# Substitutions in a minibinder against LolA

The target was the outer membrane lipoprotein carrier protein LolA from a Bacteroidales bacterium.

Target sequence: MRRIILSLSLLLISCTLFGQGSNQLLDKISQMGSVTLKYSLSANTIDGDLFMEQQGIIDIQQMSYRLTSDLITIISDGKIRWLYSPKSEELVICRANAFSDDPLENPFSLLASSSIEQQKDDTFKIVHKAANGSVYTVLVTSITRRETPWEASYFIMDLDSLPEDVIITDLR

Starting binder sequence: MSKEEKKKKLEKELFRELVEFRKEHGIPFDSSFILSQLELTVLVEKDPDSEKMKKILKEILERALERKKKKK

Predicted structure:
């Protein structure tokens, strides 16, 4: 098997999601090069009961990203992924998987979701139904292009910025 | 120990167990991990009941293991 998995993923997105908002969101991010997305996340049980709400931002530059929120910080330079929980004061370090279909492992797969819907010019609704019937709804409420690219170090976890007693689980 | 310290200790214990279970069983730290962590954090803030949270965590861990088995 050759290295065509990423190309096949993009082809499948085009074939299955043609005419949906996912192509416009993917096009915006690809064209912008360096972009910040503001989002809100809500999650409902299969019975419709809201059980989680969360907001944050995602800075995306090529294969790198930084997701910032008050409940979790996720940083990747495309090779390594840092998952930090401020309330637990625990950091998980693992390899990034650029070919994952999971949007939090690979934010470009967020663009590959089959349930992306453009609602207005720069707003998108992404619906993900989990295997247990829970429904996760992500609203992208803002897309802002950054004129000057971030330094590469922006997408690396600064270990000195973490609490002294942070627990680190290194799975690299 | 204050209420806030007990709540933080519970959050740390639940998260620690979530991480160690996935590490032990080779379960990826994917979006399901993140969503589980977020759910536990929100629930502990609302109701820091150790017995209840441990039951919820156990269900989360069992489903993660079942999902991994089905992918094989």
């Amino acid at each position: 098997m050759r290295r065509i998995i990423l190309s096949l993923s993009l082809l499948l997105i085009s074939c299955t999601l043609f005419g949906q908002g996912s192509n416009q969101l993917l096009d915006k991010i690809s064209q912008m090069g360096s972009v910040t997305l503001k989002y809100s996340l809500s999650a409902n049980t299969i019975d419709g009961d809201l059980f989680m709400e969360q907001q944050g931002i995602i800075d995306i530059q090529q294969m790198s990203y930084r997701l910032t929120s008050d409940l979790i910080t996720i940083i990747s330079d495309g090779k390594i992924r840092w998952l930090y929980s401020p309330k637990s004061e625990e950091l998980v370090i693992c390899r990034a998987n650029a070919f994952s279909d999971d949007p939090l492992e690979n934010p470009f797969s967020l663009l590959a979701s089959s349930s992306i819907e453009q609602q207005k010019d720069d707003t998108f609704k992404i619906v993900h139904k989990a295997a247990n019937g829970s429904v996760y709804t992500v609203l992208v409420t803002s897309i802002t292009r950054r004129e000057t690219p971030w330094e590469a170090s922006y997408f690396i976890m600064d270990l000195d910025s973490l609490p002294e007693d942070v627990i680190i689980t290194d799975l690299r | 120990m204050s209420k806030e310290e007990k709540k933080k200790k519970l959050e740390k214990e639940l998260f620690r167990e979530l991480v160690e279970f996935r590490k032990e069983h080779g379960i990826p730290f994917d979006s399901s991990f993140i969503l589980s962590q977020l759910e536990l954090t929100v629930l502990v803030e609302k109701d820091p009941d150790s017995e209840k949270m441990k039951k919820i965590l156990k269900e989360i861990l069992e489903r993660a293991l079942e999902r991994k088995k089905k992918k094989k």

All structures and changes in binding described here were predicted by computation, and none was measured.

## Step 1: p.Phe15Thr/p.Leu35Asn

In the starting binder, Phe15 of helix 1 lay against LolA Ser85, Ser88 and Glu90, while Leu35 of helix 2 touched LolA Tyr136. The variant came out far behind in the prediction and could not be placed reliably. Two smaller, polar side chains probably removed useful packing surface.

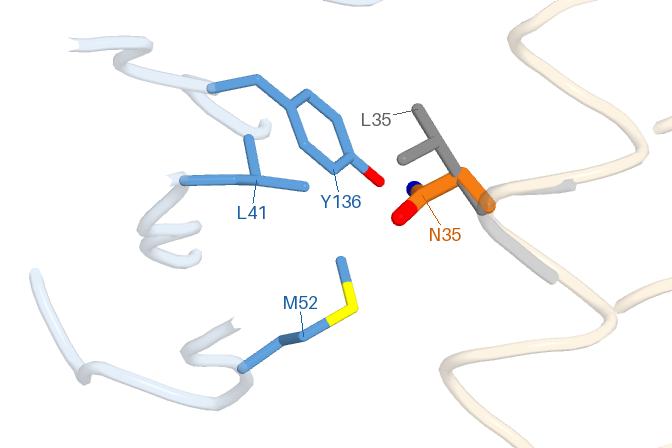
Binder p.Leu35Asn is overlaid on the earlier pose near LolA Leu41, Met52 and Tyr136, with the old side chain gray, the new one orange and target residues blue. Dashes in these pictures mark polar contacts in a single prediction; a bond that most other predictions lack is treated as absent in the text.

## Step 2: p.Phe29Tyr/p.Phe33Ser

The binder's loop residue Phe29 touched LolA Val92 and Leu171, and its backbone hydrogen-bonded to LolA Arg81. Binder Phe33, in helix 2, met LolA Leu83. The modelled interaction got much weaker. In a different pose, Tyr29 lay against LolA Phe51 and Met52, and Ser33 had no steady partner. Either added hydroxyl may have been a poor match for the original nonpolar patch.

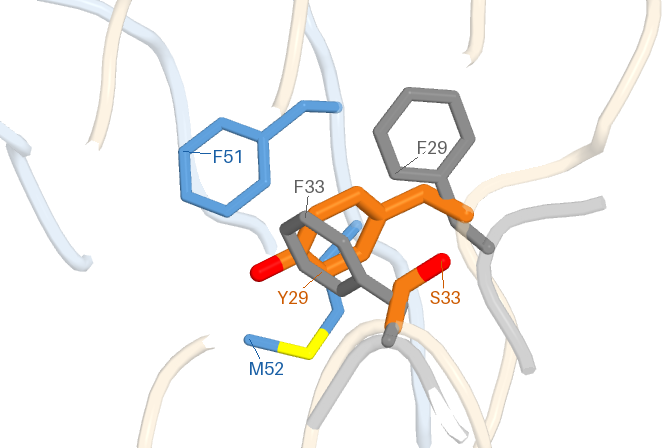
The p.Phe29Tyr/p.Phe33Ser substitutions appear with LolA Phe51 and Met52, the old binder overlaid on the new pose.

## Step 3: p.Thr41Ile

Thr41, in binder helix 2, rested against LolA Lys87. Isoleucine was predicted to impair binding. The binder docked differently, with Ile41 only grazing LolA Leu104, and the contacts did not explain why.

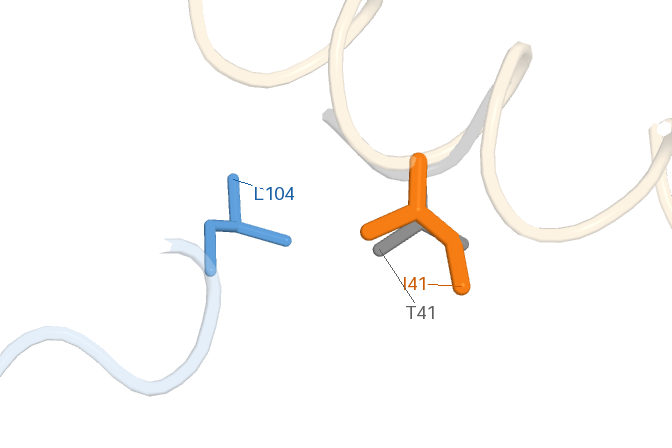
The p.Thr41Ile site appears with LolA Leu104, the old binder overlaid on the new pose.

## Step 4: p.Val19Phe/p.Leu38Ile

Binder Val19, in helix 1, touched LolA Val92 and Thr169; binder Leu38, in helix 2, touched LolA Met52, Leu71 and Ile72. The variant was predicted to bind far more weakly, so the starting design remained the current lead. A changed pose put Phe19 on LolA Thr45 and Phe51, and Ile38 on LolA Leu83 and Leu104. Extra bulk or altered branching may have spoiled the original fit.

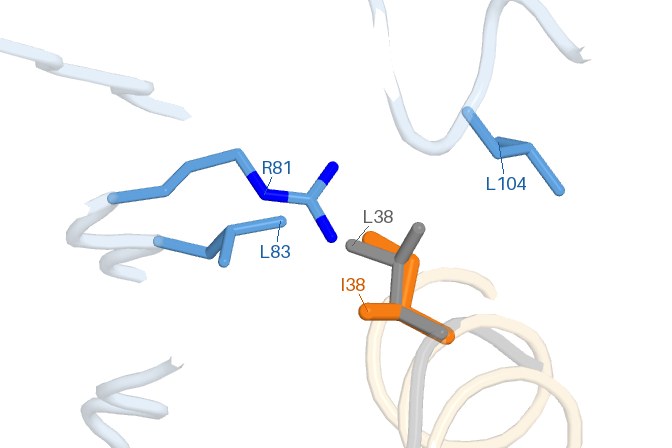
The p.Leu38Ile site appears with LolA Arg81, Leu83 and Leu104, the old binder overlaid on the new pose.

## Step 5: p.Ser32Glu/p.Leu35Phe

In binder helix 2, Ser32 had no lasting contact and Leu35 touched only LolA Tyr136. The pair was predicted to improve binding and became the current lead. Phe35 reached LolA Leu41, His128 and Tyr136, while Glu32 brushed LolA Asp102 and binder Leu38 lost LolA Ile72. The larger ring plausibly filled this partly aromatic site better, although neither substitution was tested alone.

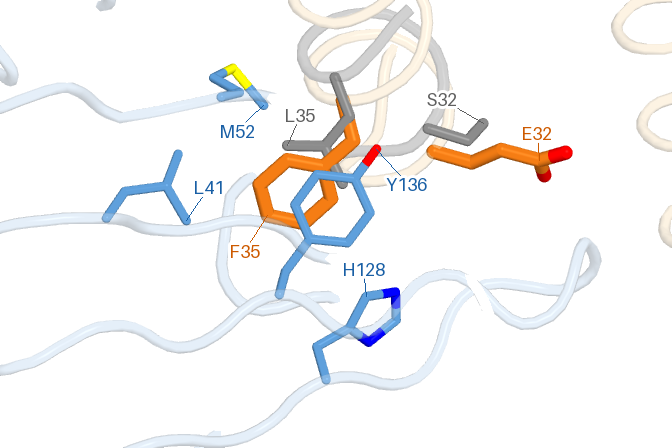
The p.Ser32Glu/p.Leu35Phe substitutions are shown with LolA Leu41, Met52, His128 and Tyr136.

## Step 6: p.Phe15Trp/p.Lys23Arg/p.Ile34Phe

Binder Phe15 lay on LolA Ser85, Ser88 and Glu90, and Lys23, further along helix 1, on LolA Leu171. Ile34 of helix 2 sat among LolA Ile72, Ile74, Leu83 and Leu104. This combination came out behind the current lead in the prediction.

The pose shifted, taking Trp15 to LolA Lys87 and Arg23 to LolA Ile167, Thr169 and the Ile168 backbone. Phe34 touched LolA Leu71, Ile72 and Leu104, and binder Lys8 lost its salt bridge to LolA Glu89. The larger side chains may have pushed the helices out of register.

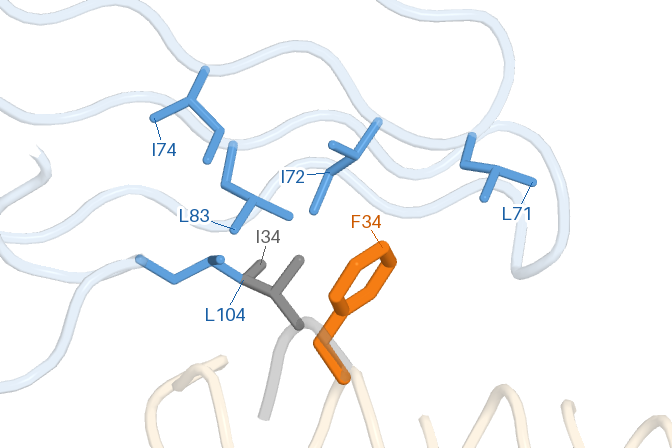
The p.Ile34Phe site is shown with LolA Leu71, Ile72, Ile74, Leu83 and Leu104.

## Step 7: p.Phe15Trp/p.Phe29Ser/p.Glu39Arg

Tryptophan again replaced binder Phe15, alongside changes to Phe29, which touched LolA Val92 and Leu171, and Glu39 of helix 2, which touched LolA Phe51. Binding was predicted to be greatly impaired, and no dependable pose emerged. Losing the loop's aromatic ring was one plausible cause among three.

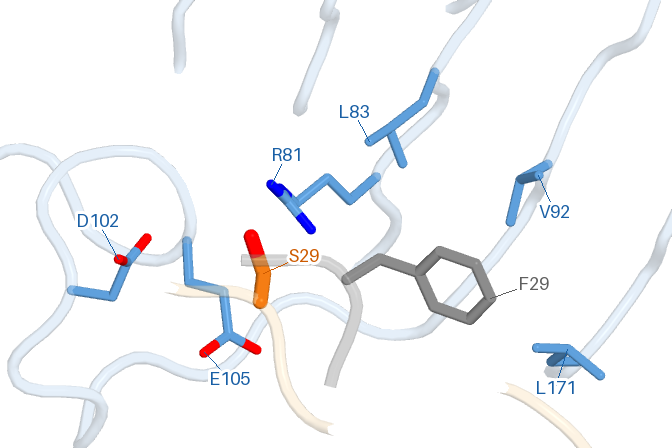
The p.Phe29Ser site is overlaid on the earlier pose with LolA Arg81, Leu83, Val92, Asp102, Glu105 and Leu171.

## Step 8: p.Phe35Leu/p.Glu39Arg

Binder Phe35 contacted LolA Leu41, His128 and Tyr136, and binder Glu39 leaned on LolA Phe51. Replacing both made the modelled interaction far weaker. The binder relocated, with Leu35 on LolA Ile72, Leu83, Ser85, Glu90 and Val92, and Arg39 on LolA Leu171. Leucine had been compatible with the starting pose, so arginine seemed the likelier cause of the move.

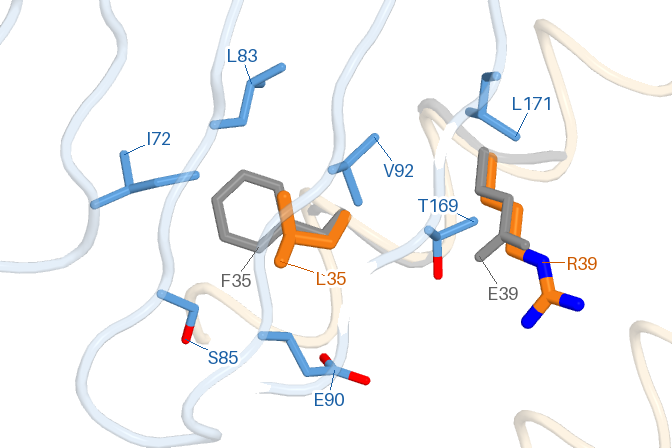
The p.Phe35Leu/p.Glu39Arg substitutions appear with LolA Ile72, Leu83, Ser85, Glu90, Val92, Thr169 and Leu171, the old binder overlaid on the new pose.

## Step 9: p.Glu11Tyr/p.Phe15Thr/p.Asp30Lys

In binder helix 1, Glu11 touched LolA Lys87, next to the patch covered by Phe15. The binder's loop residue Asp30 lay against LolA Asp102 and Glu105, both also acidic. The variant fell far behind in the prediction, without a trustworthy pose. Lysine might have relieved charge repulsion, but any benefit was apparently outweighed, perhaps by the loss of the Phe15 ring.

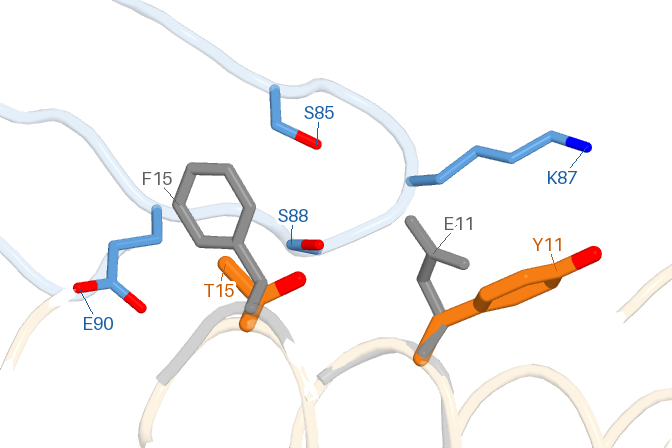
The p.Glu11Tyr/p.Phe15Thr substitutions are overlaid on the earlier pose with LolA Ser85, Lys87, Ser88 and Glu90.

## Step 10: p.Ser31Gln

At the start of binder helix 2, Ser31 hydrogen-bonded to LolA Asp102 through both backbone and side chain, and touched LolA Leu104. With this substitution alone, the binder was predicted to bind much more weakly. Its placement became uncertain. Glutamine was probably too long to reproduce serine's close pairing with the carboxylate.

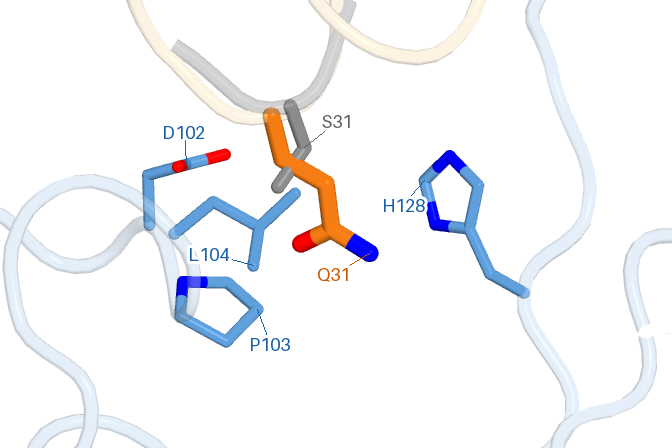
The p.Ser31Gln site is overlaid on the earlier pose with LolA Asp102, Pro103, Leu104 and His128.

## Step 11: p.Phe29His

Binder Phe29, resting on LolA Val92 and Leu171, was now changed by itself. The modelled interaction weakened greatly, leaving no reliable pose. Histidine is aromatic but smaller and more polar, so this patch seemed to need a nonpolar ring, consistent with the tyrosine and serine variants.

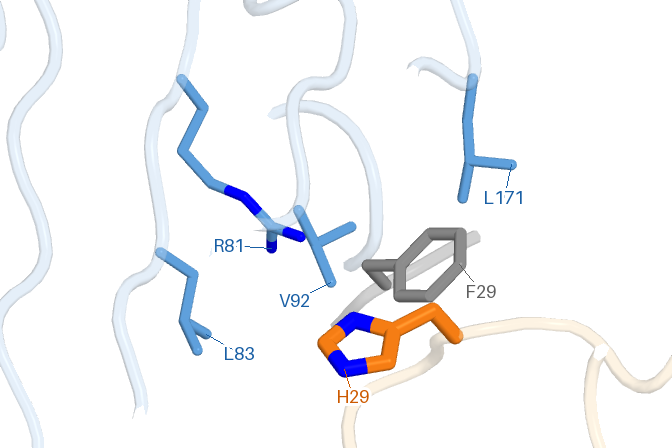
The p.Phe29His site is shown with LolA Arg81, Leu83, Val92 and Leu171.

## Step 12: p.Arg63Leu

Arg63, in binder helix 3, only skimmed LolA Ala131 and Asn132. Leucine came out ahead in the prediction and joined Glu32 and Phe35 in the current lead. Leu63 settled against both target residues. Binder Glu32 gained contact with LolA Ala130 and hydrogen bonds to LolA His128 and the Ala131 backbone, while binder Ser31 lost LolA Leu104. A compact, uncharged side chain probably let this target loop fit more snugly.

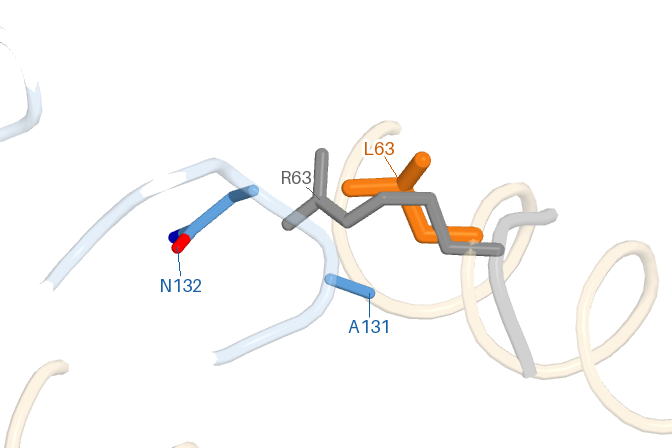
The p.Arg63Leu site is shown with LolA Ala131 and Asn132.

## Step 13: p.Phe15Tyr/p.Glu39Arg

Binder Phe15 still covered LolA Ser85, Ser88 and Glu90. Binder Glu39 touched LolA Phe51 and now hydrogen-bonded to LolA Asn132. The substitutions were predicted to impair binding severely, and the pose was unresolved. Arg39 had now appeared in three poor variants, which suggested an unfavorable charge reversal without isolating it.

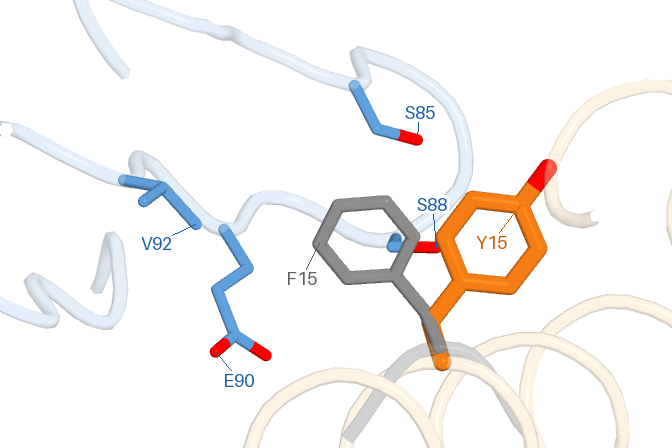
The p.Phe15Tyr site is overlaid on the earlier pose with LolA Ser85, Ser88, Glu90 and Val92.

## Step 14: p.Lys12Glu/p.Lys23Thr/p.Pro28His

In binder helix 1, Lys12 formed a salt bridge with LolA Glu89, and Lys23 touched LolA Leu171. Pro28, in the following loop, grazed LolA Glu105. The prediction put this variant far behind, with no convincing placement. Turning a salt bridge into a pair of like charges was a likely contributor, though losing proline may also have loosened the loop.

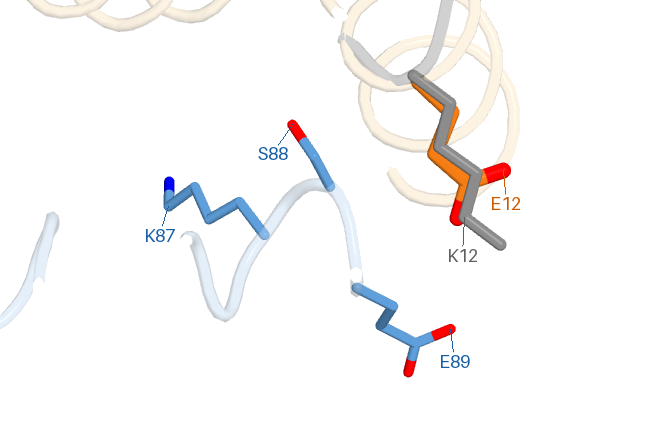
The p.Lys12Glu site is overlaid on the earlier pose with LolA Lys87, Ser88 and Glu89.

## Step 15: p.Glu39Phe/p.Leu63Ile/p.Arg67Ile

Binder Glu39 engaged LolA Phe51 and Asn132. In binder helix 3, Leu63 touched LolA Ala131 and Asn132, whereas Arg67 had no steady partner. The modelled interaction became much weaker, and no pose could be trusted. Phenylalanine's side chain cannot replace glutamate's hydrogen bond, which may have been part of the cost.

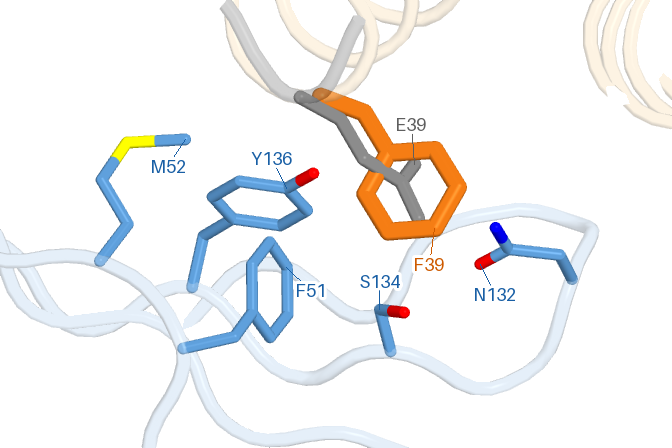
The p.Glu39Phe site is overlaid on the earlier pose with LolA Phe51, Met52, Asn132, Ser134 and Tyr136.

## Step 16: p.Arg22Ile

Arg22, in binder helix 1, made no persistent target contact. The isoleucine variant was predicted to bind far more weakly. Ile22 just reached LolA Leu171, and contacts changed elsewhere: LolA Leu83 gained binder Phe29 but lost binder Phe33, and binder Phe35 lost LolA Leu41. Arginine may have supported the binder's own shape, but the contacts did not explain so large an effect.

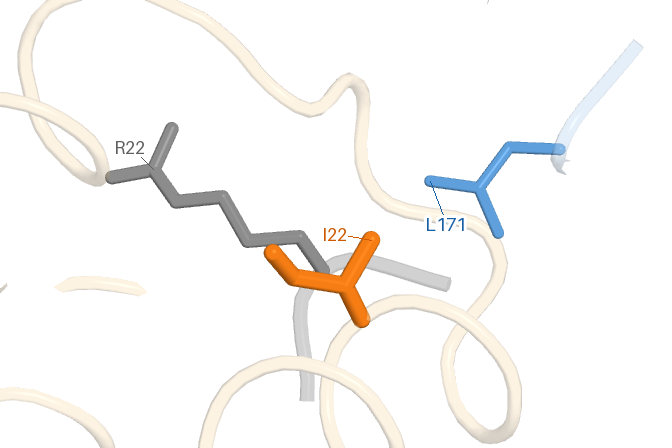
The p.Arg22Ile site is shown with LolA Leu171.

## Step 17: p.Leu38Val/p.Glu39Asp/p.Val42Glu

Along binder helix 2, Leu38 touched LolA Met52 and Leu71, Glu39 met LolA Phe51 and Asn132, and Val42 touched LolA Met52. This set came out far behind the current lead in the prediction and lacked a reliable pose. Shortening two side chains and adding a charge probably suited this largely nonpolar surface poorly.

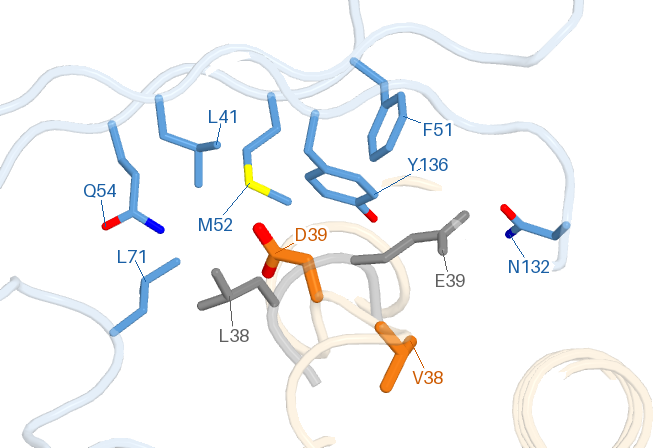
The p.Leu38Val/p.Glu39Asp substitutions are overlaid on the earlier pose with LolA Leu41, Phe51, Met52, Gln54, Leu71, Asn132 and Tyr136.

## Step 18: p.Glu11Ile/p.Leu18Gly/p.Thr41Ile

In binder helix 1, Glu11 touched LolA Lys87 and hydrogen-bonded to LolA Ser88, while Leu18 had no steady target contact. Binder Thr41 touched LolA Leu71 and Lys87. The modelled interaction got stronger, and all three substitutions entered the current lead.

Both isoleucines lay against LolA Lys87, perhaps covering its hydrocarbon stem, and Gly18 found no partner. Binder Ser31 and Phe35 gained contact with LolA Leu104, and binder Glu39 hydrogen-bonded to LolA Tyr136, although binder Ile34 lost LolA Ile74. Because p.Thr41Ile alone had come out behind in step 3, its effect probably depended on the surrounding sequence. No single substitution could be credited.

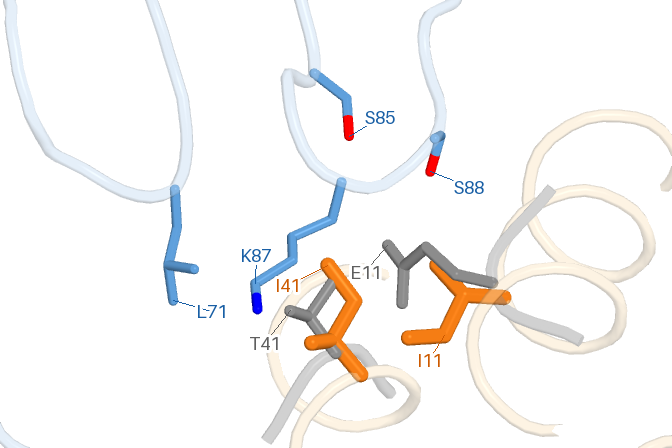
The p.Glu11Ile/p.Thr41Ile substitutions are shown with LolA Leu71, Ser85, Lys87 and Ser88.

## The final design: p.Glu11Ile/p.Leu18Gly/p.Ser32Glu/p.Leu35Phe/p.Thr41Ile/p.Arg63Leu

The best design combined steps 5, 12 and 18. It was predicted to bind far more tightly than the starting binder, with a confidently modelled interface.

Final binder sequence: MSKEEKKKKLIKELFREGVEFRKEHGIPFDSEFIFSQLELIVLVEKDPDSEKMKKILKEILELALERKKKKK

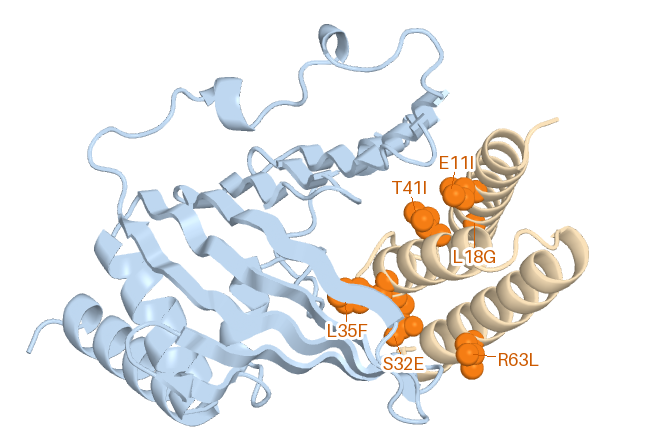
The whole final complex is shown with LolA pale blue, the binder pale orange and side chains that differ from the start as orange spheres.

## What the predictions favored against LolA

The predictions favored nonpolar packing at several binder positions: Phe29 on LolA Val92 and Leu171, Phe35 beside LolA His128 and Tyr136, and Leu63 on LolA Ala131 and Asn132. Single substitutions supported positions 29 and 63. Binder Phe15, Val19, Phe33, Ile34, Leu38 and Val42 extended the packing, and Ile11 and Ile41 met LolA Lys87, though the support for these came from contacts and combined changes.

The favored polar residues on the binder were a small Ser31 for LolA Asp102, Glu32 for LolA His128, and Glu39 for LolA Asn132 and Tyr136. Positive binder residues Lys8, Lys12 and Arg16 complemented LolA Glu89 and Glu90.

The predictions argued against making binder position 29 polar, lengthening Ser31, or replacing Arg22 with isoleucine even though it lacked a steady target contact. Less directly, they also disfavored exchanging Phe15 or Glu39, reversing the charge of Lys12, and adding bulk at positions 19 and 34.